# Refining a minibinder against a bAvd-like domain

Target, a bAvd-like domain-containing protein from the Patescibacteria group: MSIHTHTPIVEFGPDIPIFTKLYALYSAIAETLPSFPKTQRYSLGERLERIMLDILELLFFVPLSPNKLETLQAMSVKVDLLKVLLRLAKDTQSISEGRYLNLQEMLQEIGKMLGGWIRATKQTEKT

Starting binder, 65 residues: SRLAELLKSFYLQYGPAAGISKEKVEELVERLENADDEEYVKLVKEIMELLKKAFEKYFKEKAKQ

The two are predicted to dock like this:
Amino acid sequence: MSIHTHTPIVEFGPDIPIFTKLYALYSAIAETLPSFPKTQRYSLGERLERIMLDILELLFFVPLSPNKLETLQAMSVKVDLLKVLLRLAKDTQSISEGRYLNLQEMLQEIGKMLGGWIRATKQTEKT
Amino acid sequence: SRLAELLKSFYLQYGPAAGISKEKVEELVERLENADDEEYVKLVKEIMELLKKAFEKYFKEKAKQ
């Protein structure tokens, strides 16, 4: 009988473009941290790095997560937090306006990828 | 550091299956603890490349069934 019941290929597979974007973003943040003013480097700077790495940890957990949607939504919350902290880094002059715009563009693209992944996951986790 | 925590967490979840040894993780953690700014940035890139390859290897093996 027909077996045309397979779902489309999900975004999460051996080609992980969101990881490539997150790696590029993390590398850019890490390269700028030594240039932060001392008053901000070990507070705001460290928090930026921590949130970035929390997102990566959640990404690595998605395949093992018993509730993938919840894990992806937790990532989305932290992506939104990172957007706010990057704006604060610009406002406190820890990063330049040009650097800020570049990092925010990367983060917005990550947010779009994650949003698409969340929608696809909702489709497959209907019960 | 948070990066060291991520590396250890990844190892616990995927390490042997992904081809990362405990000894390699311990070496990288020690280097992170002693890194100046220049070495830290190098370690970020080295660790991220290691994790990417390990992650891809793990899911390639899992996809074989």

The site is a largely helical surface, where target F12, I16, F19, Y23, Y26, L53, L56 and F60 offer nonpolar contacts and target E31, R41, E49, D54 and E57 offer charges. The binder covers it with helices 1 and 3.

All structures and binding effects here are computed, not measured. Each mutant is built on, and compared with, the best design so far, called the template. Residues belong to the binder unless marked as the target's.

## 1. F10->L

The takeaway for F10->L is that predicted binding deteriorates. Leucine still touches target F60, but nearby L6 shifts from target L56 and F60 to target L53, and Q13 leaves target L64. The larger ring may help seat helix 1.

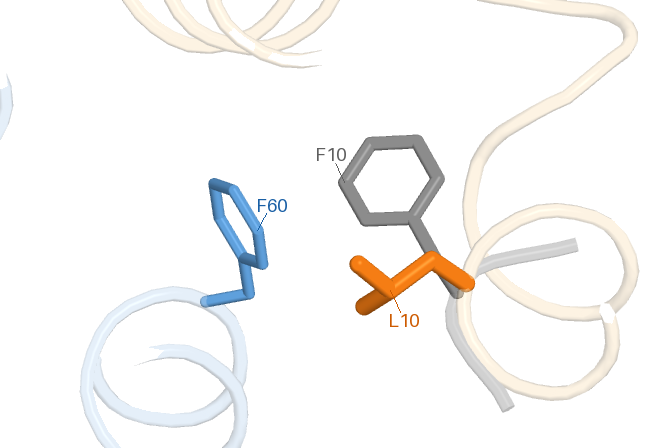
F10->L beside target F60, with the old side chain gray, the new one orange and target residues blue. The close-ups each come from a single predicted structure, whose polar contacts are dashed; the discussion ignores those that don't recur across predictions.

## 2. Y40->A

Y40->A greatly weakens predicted affinity. The tyrosine, on helix 3, hydrogen-bonds to target Y26 and E49 and packs against the latter. Alanine has neither the reach nor the hydroxyl, and the mutant cannot be placed reliably, suggesting that Y40 is an anchor.

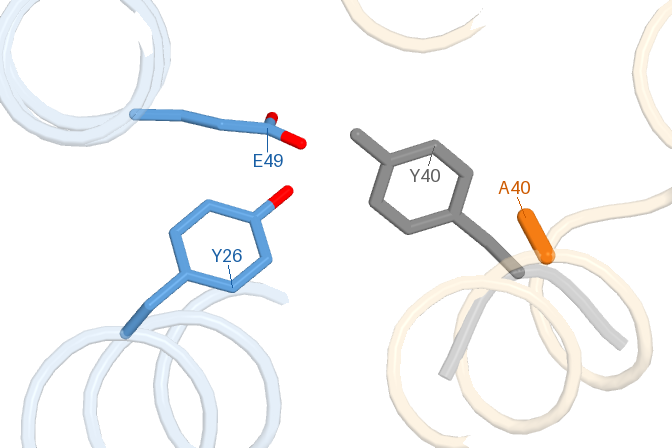
Y40->A with target Y26 and E49.

## 3. K45->F + K52->R

Carrying K45->F + K52->R, the binder is predicted to bind less well than the template. K45 forms a salt bridge with target E31, whereas phenylalanine only grazes target Y23. Arginine at 52 keeps the contact with target F19. The lost bridge is a plausible cause, but this pair cannot establish it.

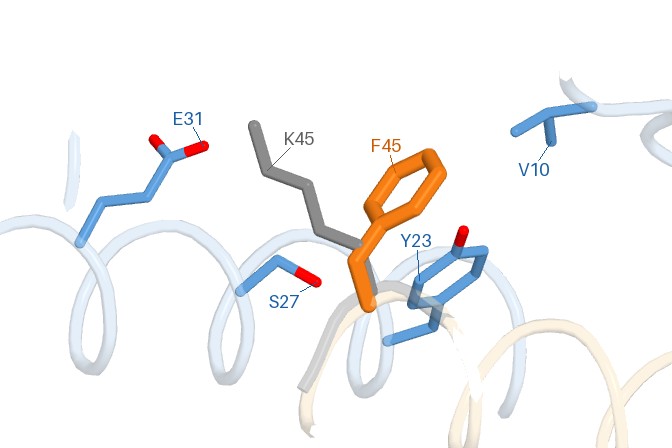
K45->F with target V10, Y23, S27 and E31.

## 4. L3->G + V41->N

Introducing L3->G + V41->N sharply decreases computed affinity. In the template, L3 rests on target L53 and V41 on target E31; the mutant has no dependable binding position. Both mutations remove nonpolar surface and introduce residues that favor helices poorly, so either could be responsible.

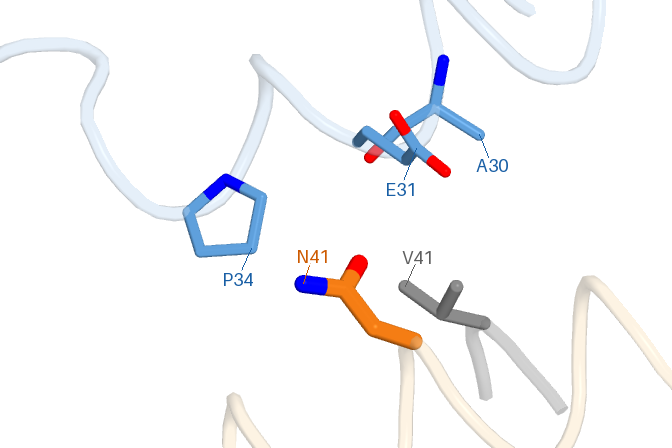
V41->N with target A30, E31 and P34.

## 5. F10->H + F55->I

With F10->H + F55->I, predicted binding weakens greatly, and the arrangement of the complex becomes uncertain. Both original rings meet target F60, and F55 also reaches target F12 and I16. Making one more polar and the other smaller probably undermines this hydrophobic cluster.

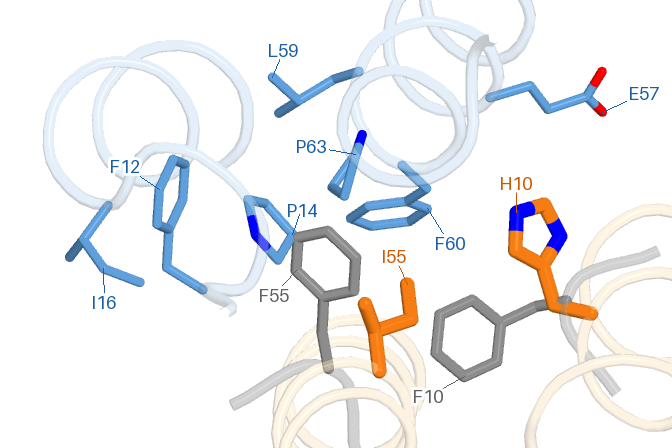
F10->H + F55->I with target F12, I16, L59, F60 and P63.

## 6. K52->F

For K52->F, the upshot is that modelled binding holds steady. Phenylalanine lies against target F19, as lysine's hydrocarbon stem does, and adds target I16. The extra contact brings no clear benefit, so the template keeps lysine.

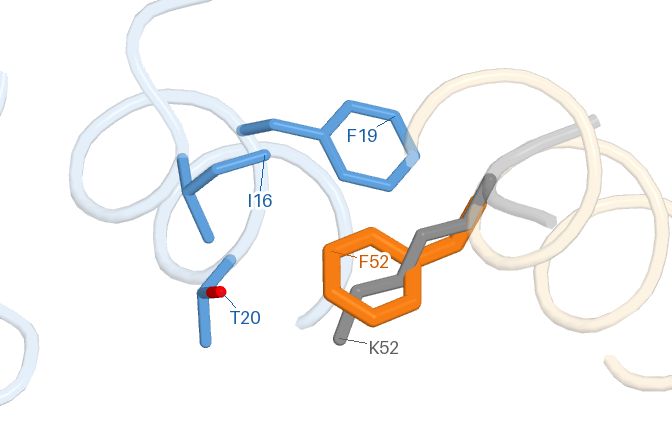
K52->F with target I16, F19 and T20.

## 7. K52->V

K52->V severely weakens predicted affinity, leaving no trustworthy model of the complex. Charge loss is an unlikely explanation, since phenylalanine is tolerated. Valine branches close to the backbone, which may strain helix 3 or fit poorly against target F19, but the contacts do not settle this.

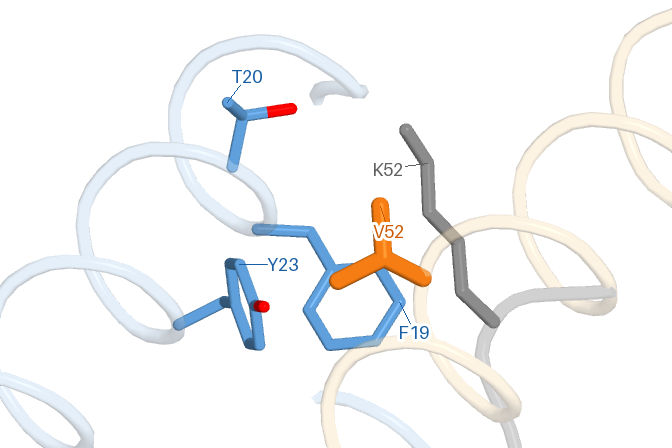
K52->V with target F19, T20 and Y23.

## 8. F59->L

Carrying F59->L, the binder is much improved in predicted binding. Near the end of helix 3, leucine keeps the contact with target P63 and trades target F12 for target I16, while F55 gains target L59. The smaller, more flexible side chain may let the helix settle more snugly. This mutant becomes the template.

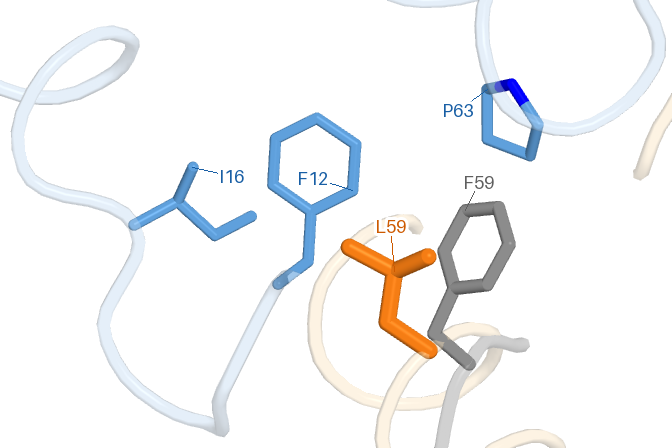
F59->L with target F12, I16 and P63.

## 9. R2->A + F10->V

Introducing R2->A + F10->V lowers expected affinity. R2, at the start of helix 1, forms salt bridges with target D54 and E57; alanine loses them and merely brushes target R50 and L53. Valine at 10 still meets target F60, with less surface to offer. Either loss could contribute.

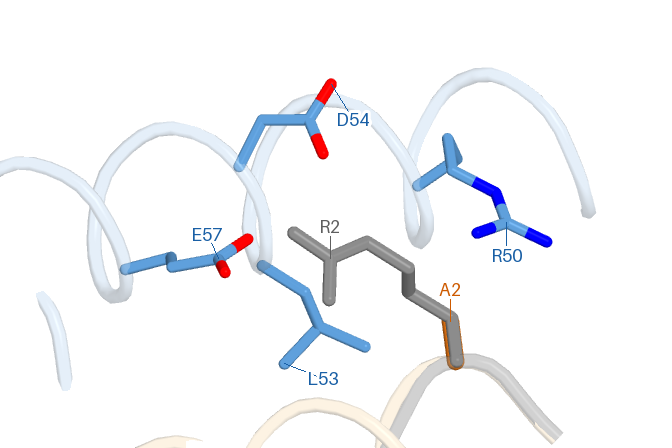
R2->A with target R50, L53, D54 and E57.

## 10. F55->W

With F55->W, predicted binding stays about the same. Tryptophan retains the contacts with target I16, L59, F60 and P63 and extends to target D15 and F19. There appears to be room for a larger ring but no reward for it, and F55 stays.

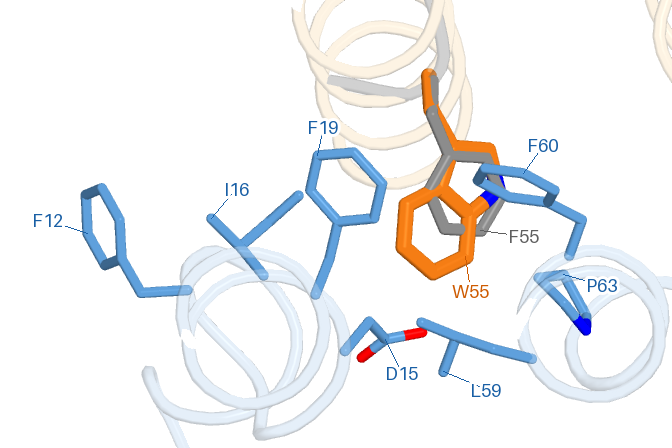
F55->W with target F12, D15, I16, F19, L59, F60 and P63.

## 11. E56->K

The result for E56->K is that computed binding holds steady. Lysine turns a like-charge approach to target D15 into a salt bridge and still touches target I16. K52 also pairs with target D15, while F55 loses target L59. Exposed salt bridges often gain little because they compete with water, which may apply here. The template is unchanged.

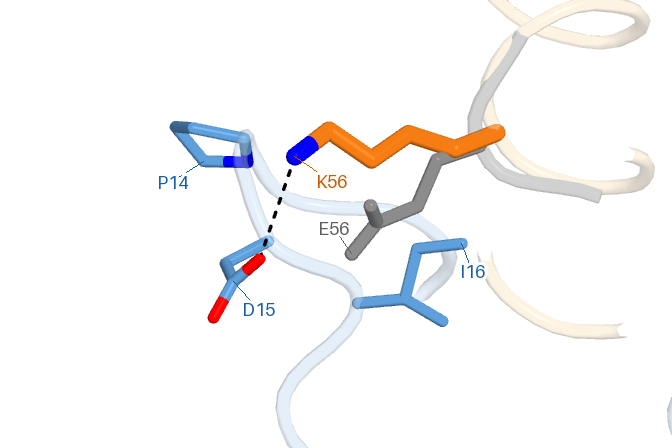
E56->K with target P14, D15 and I16.

## 12. M48->L + L59->Y

M48->L + L59->Y greatly reduces predicted affinity. Leucine at 48 keeps target Y23 and Y26 but no longer reaches target L56. Tyrosine at 59 swaps target I16 and P63 for target F12, and F55 loses target L59. The harm could come from shorter reach at 48, renewed bulk at 59, or both.

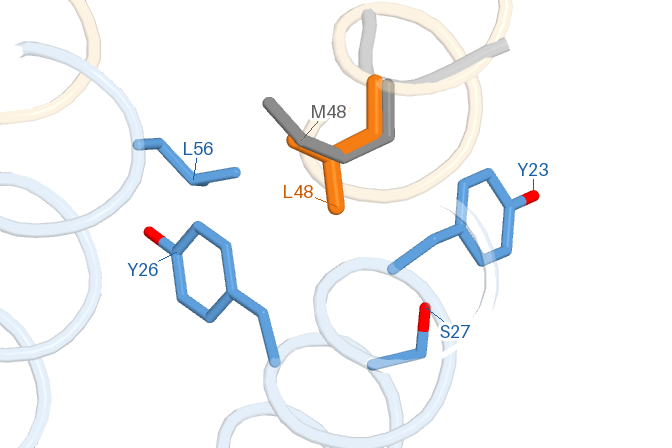
M48->L with target Y23, Y26, S27 and L56.

## 13. F10->M + D37->Q

Carrying F10->M + D37->Q, the binder is badly impaired in modelled binding. Methionine maintains contact with target F60. Glutamine stays on target P34 but loses aspartate's salt bridge to target R41, while V41 and V44 lose target E31 and A30, respectively. That bridge may hold down the start of helix 3, although its effect is not isolated.

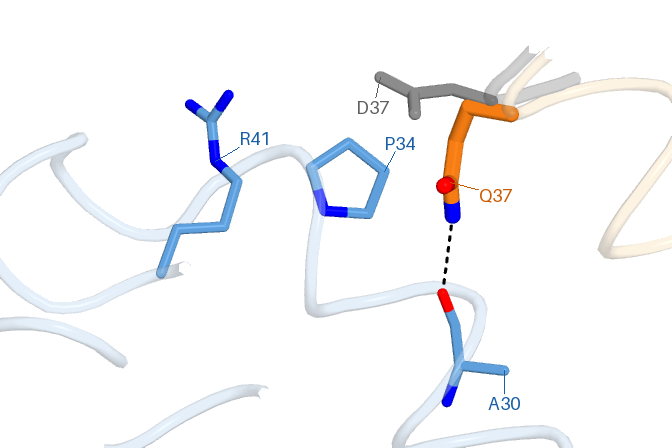
D37->Q with target A30, P34 and R41.

## 14. K52->R

Introducing K52->R leaves predicted affinity essentially unchanged, and lysine stays. Both residues offer a positive charge and a long stem against target F19. This points to K45->F as the likelier culprit in mutant 3, although the template has since changed.

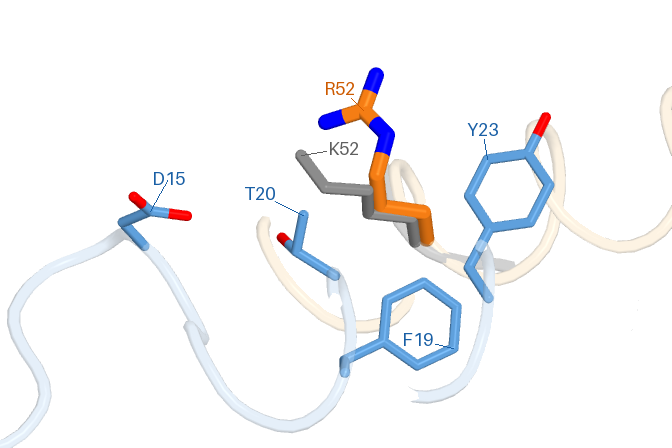
K52->R with target D15, F19, T20 and Y23.

## 15. Y14->F + E56->K

With Y14->F + E56->K, predicted binding improves. Phenylalanine gives up a hydrogen bond to the backbone of target F60 but keeps packing against target F60 and L64. K56 pairs with target D15, and E49 gains a hydrogen bond to target Y23.

Since E56->K alone makes little difference, the gain seems to require Y14->F, by itself or in combination. The hydroxyl may cost more to strip of water than its bond repays. Both mutations enter the template.

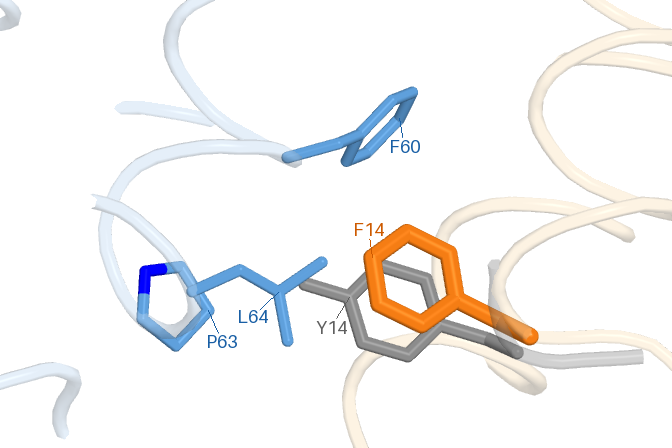
Y14->F with target F60, P63 and L64.

## 16. Y40->N + L59->E

The takeaway for Y40->N + L59->E is a steep fall in predicted binding, with no reliable placement on the target. Asparagine is probably too short to reproduce tyrosine's hydrogen bonds to target Y26 and E49. Glutamate puts a charge where leucine meets nonpolar target F12, I16 and P63. Either could be enough.

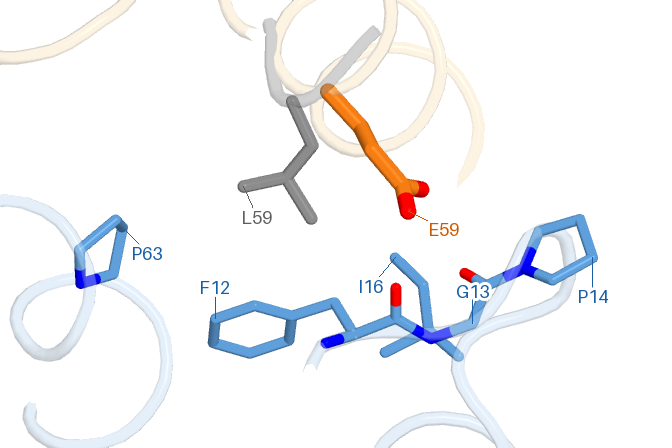
L59->E, laid onto the template's pose, with target F12, G13, P14, I16 and P63.

## 17. L51->M + K52->S

L51->M + K52->S leaves expected affinity about as it is. Methionine preserves the contact with target F60. Serine still touches target F19 but drops lysine's polar bonds to target D15 and T20, and K56 loses its salt bridge too. These bonds may be dispensable, or offset by new packing, such as M48 against target F19. Neither mutation is kept.

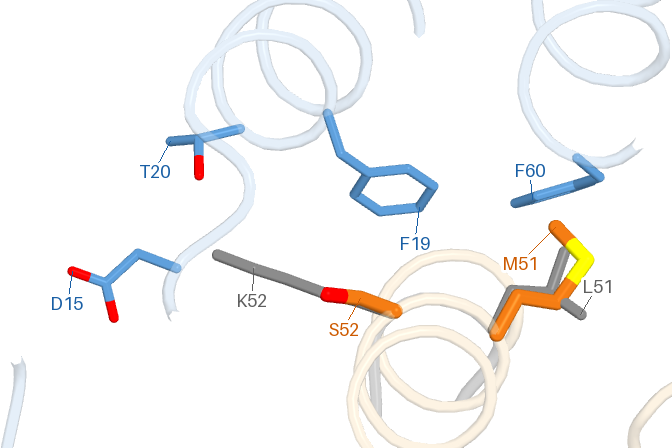
L51->M + K52->S with target D15, F19, T20 and F60.

## 18. Q13->Y

Carrying Q13->Y, the binder is predicted to bind about as well as the template. Tyrosine stays against target L64 and adds a hydrogen bond to target E57, but M48 loses packing on target L56 and K52 on target D15. The changes may cancel, and Q13 remains.

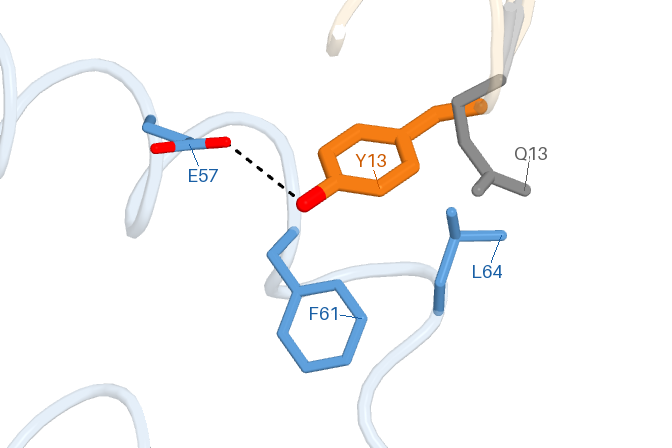
Q13->Y with target E57, F61 and L64.

## 19. M48->F + L51->F

Introducing M48->F + L51->F increases predicted affinity. In the middle of helix 3, F48 keeps target Y23, Y26 and L56 and adds target F19. F51 keeps target F60 and adds target F19 and L56. The rings probably fill this aromatic surface more completely, outweighing losses such as F14 leaving target L64. Neither can be credited alone, and both are kept.

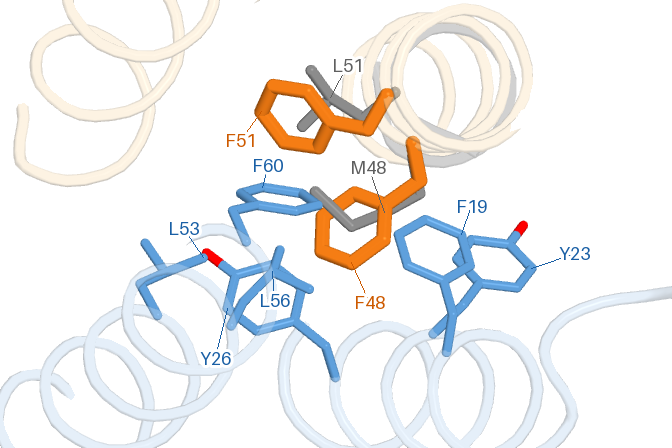
M48->F + L51->F with target F19, Y23, Y26, L53, L56 and F60.

## What this target wants from a binder

The best design is mutant 19, which carries Y14->F + M48->F + L51->F + E56->K + F59->L. It has a confidently modelled interface and is predicted to bind far better than the starting binder.

Final sequence: SRLAELLKSFYLQFGPAAGISKEKVEELVERLENADDEEYVKLVKEIFELFKKAFKKYLKEKAKQ

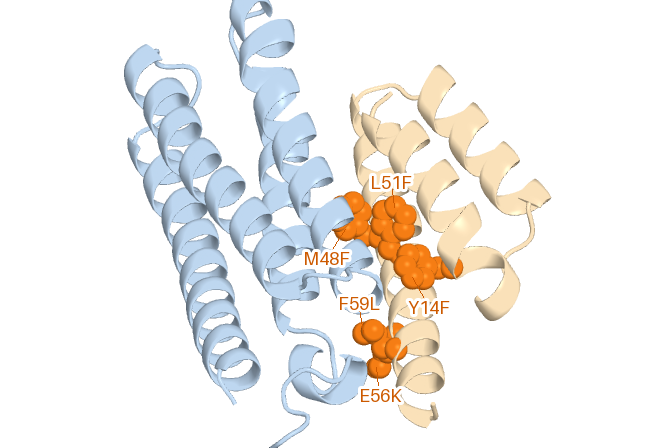
The final complex, with the target pale blue, the binder pale orange and side chains that differ from the start as orange spheres.

The predictions favor an aromatic core against target F19, Y23, Y26, L56 and F60: phenylalanine at 10 and 14, the phenylalanine pair at 48 and 51, and phenylalanine or tryptophan at 55. Position 59, facing target I16 and P63, does best with leucine.

Around that core, they favor tyrosine at 40, hydrogen-bonded to target Y26. Retaining R2 opposite target D54 and E57, D37 opposite target R41, and L3, V41 and K45 is also prudent, though the evidence comes only from paired mutations.

The predictions argue against shrinking 10 or 40, against valine at the otherwise tolerant 52, and against a ring or, less certainly, a negative charge at 59. Extra polar bonds from 13 or 56 bring no clear computed gain alone, so the fit of the nonpolar core appears to matter more.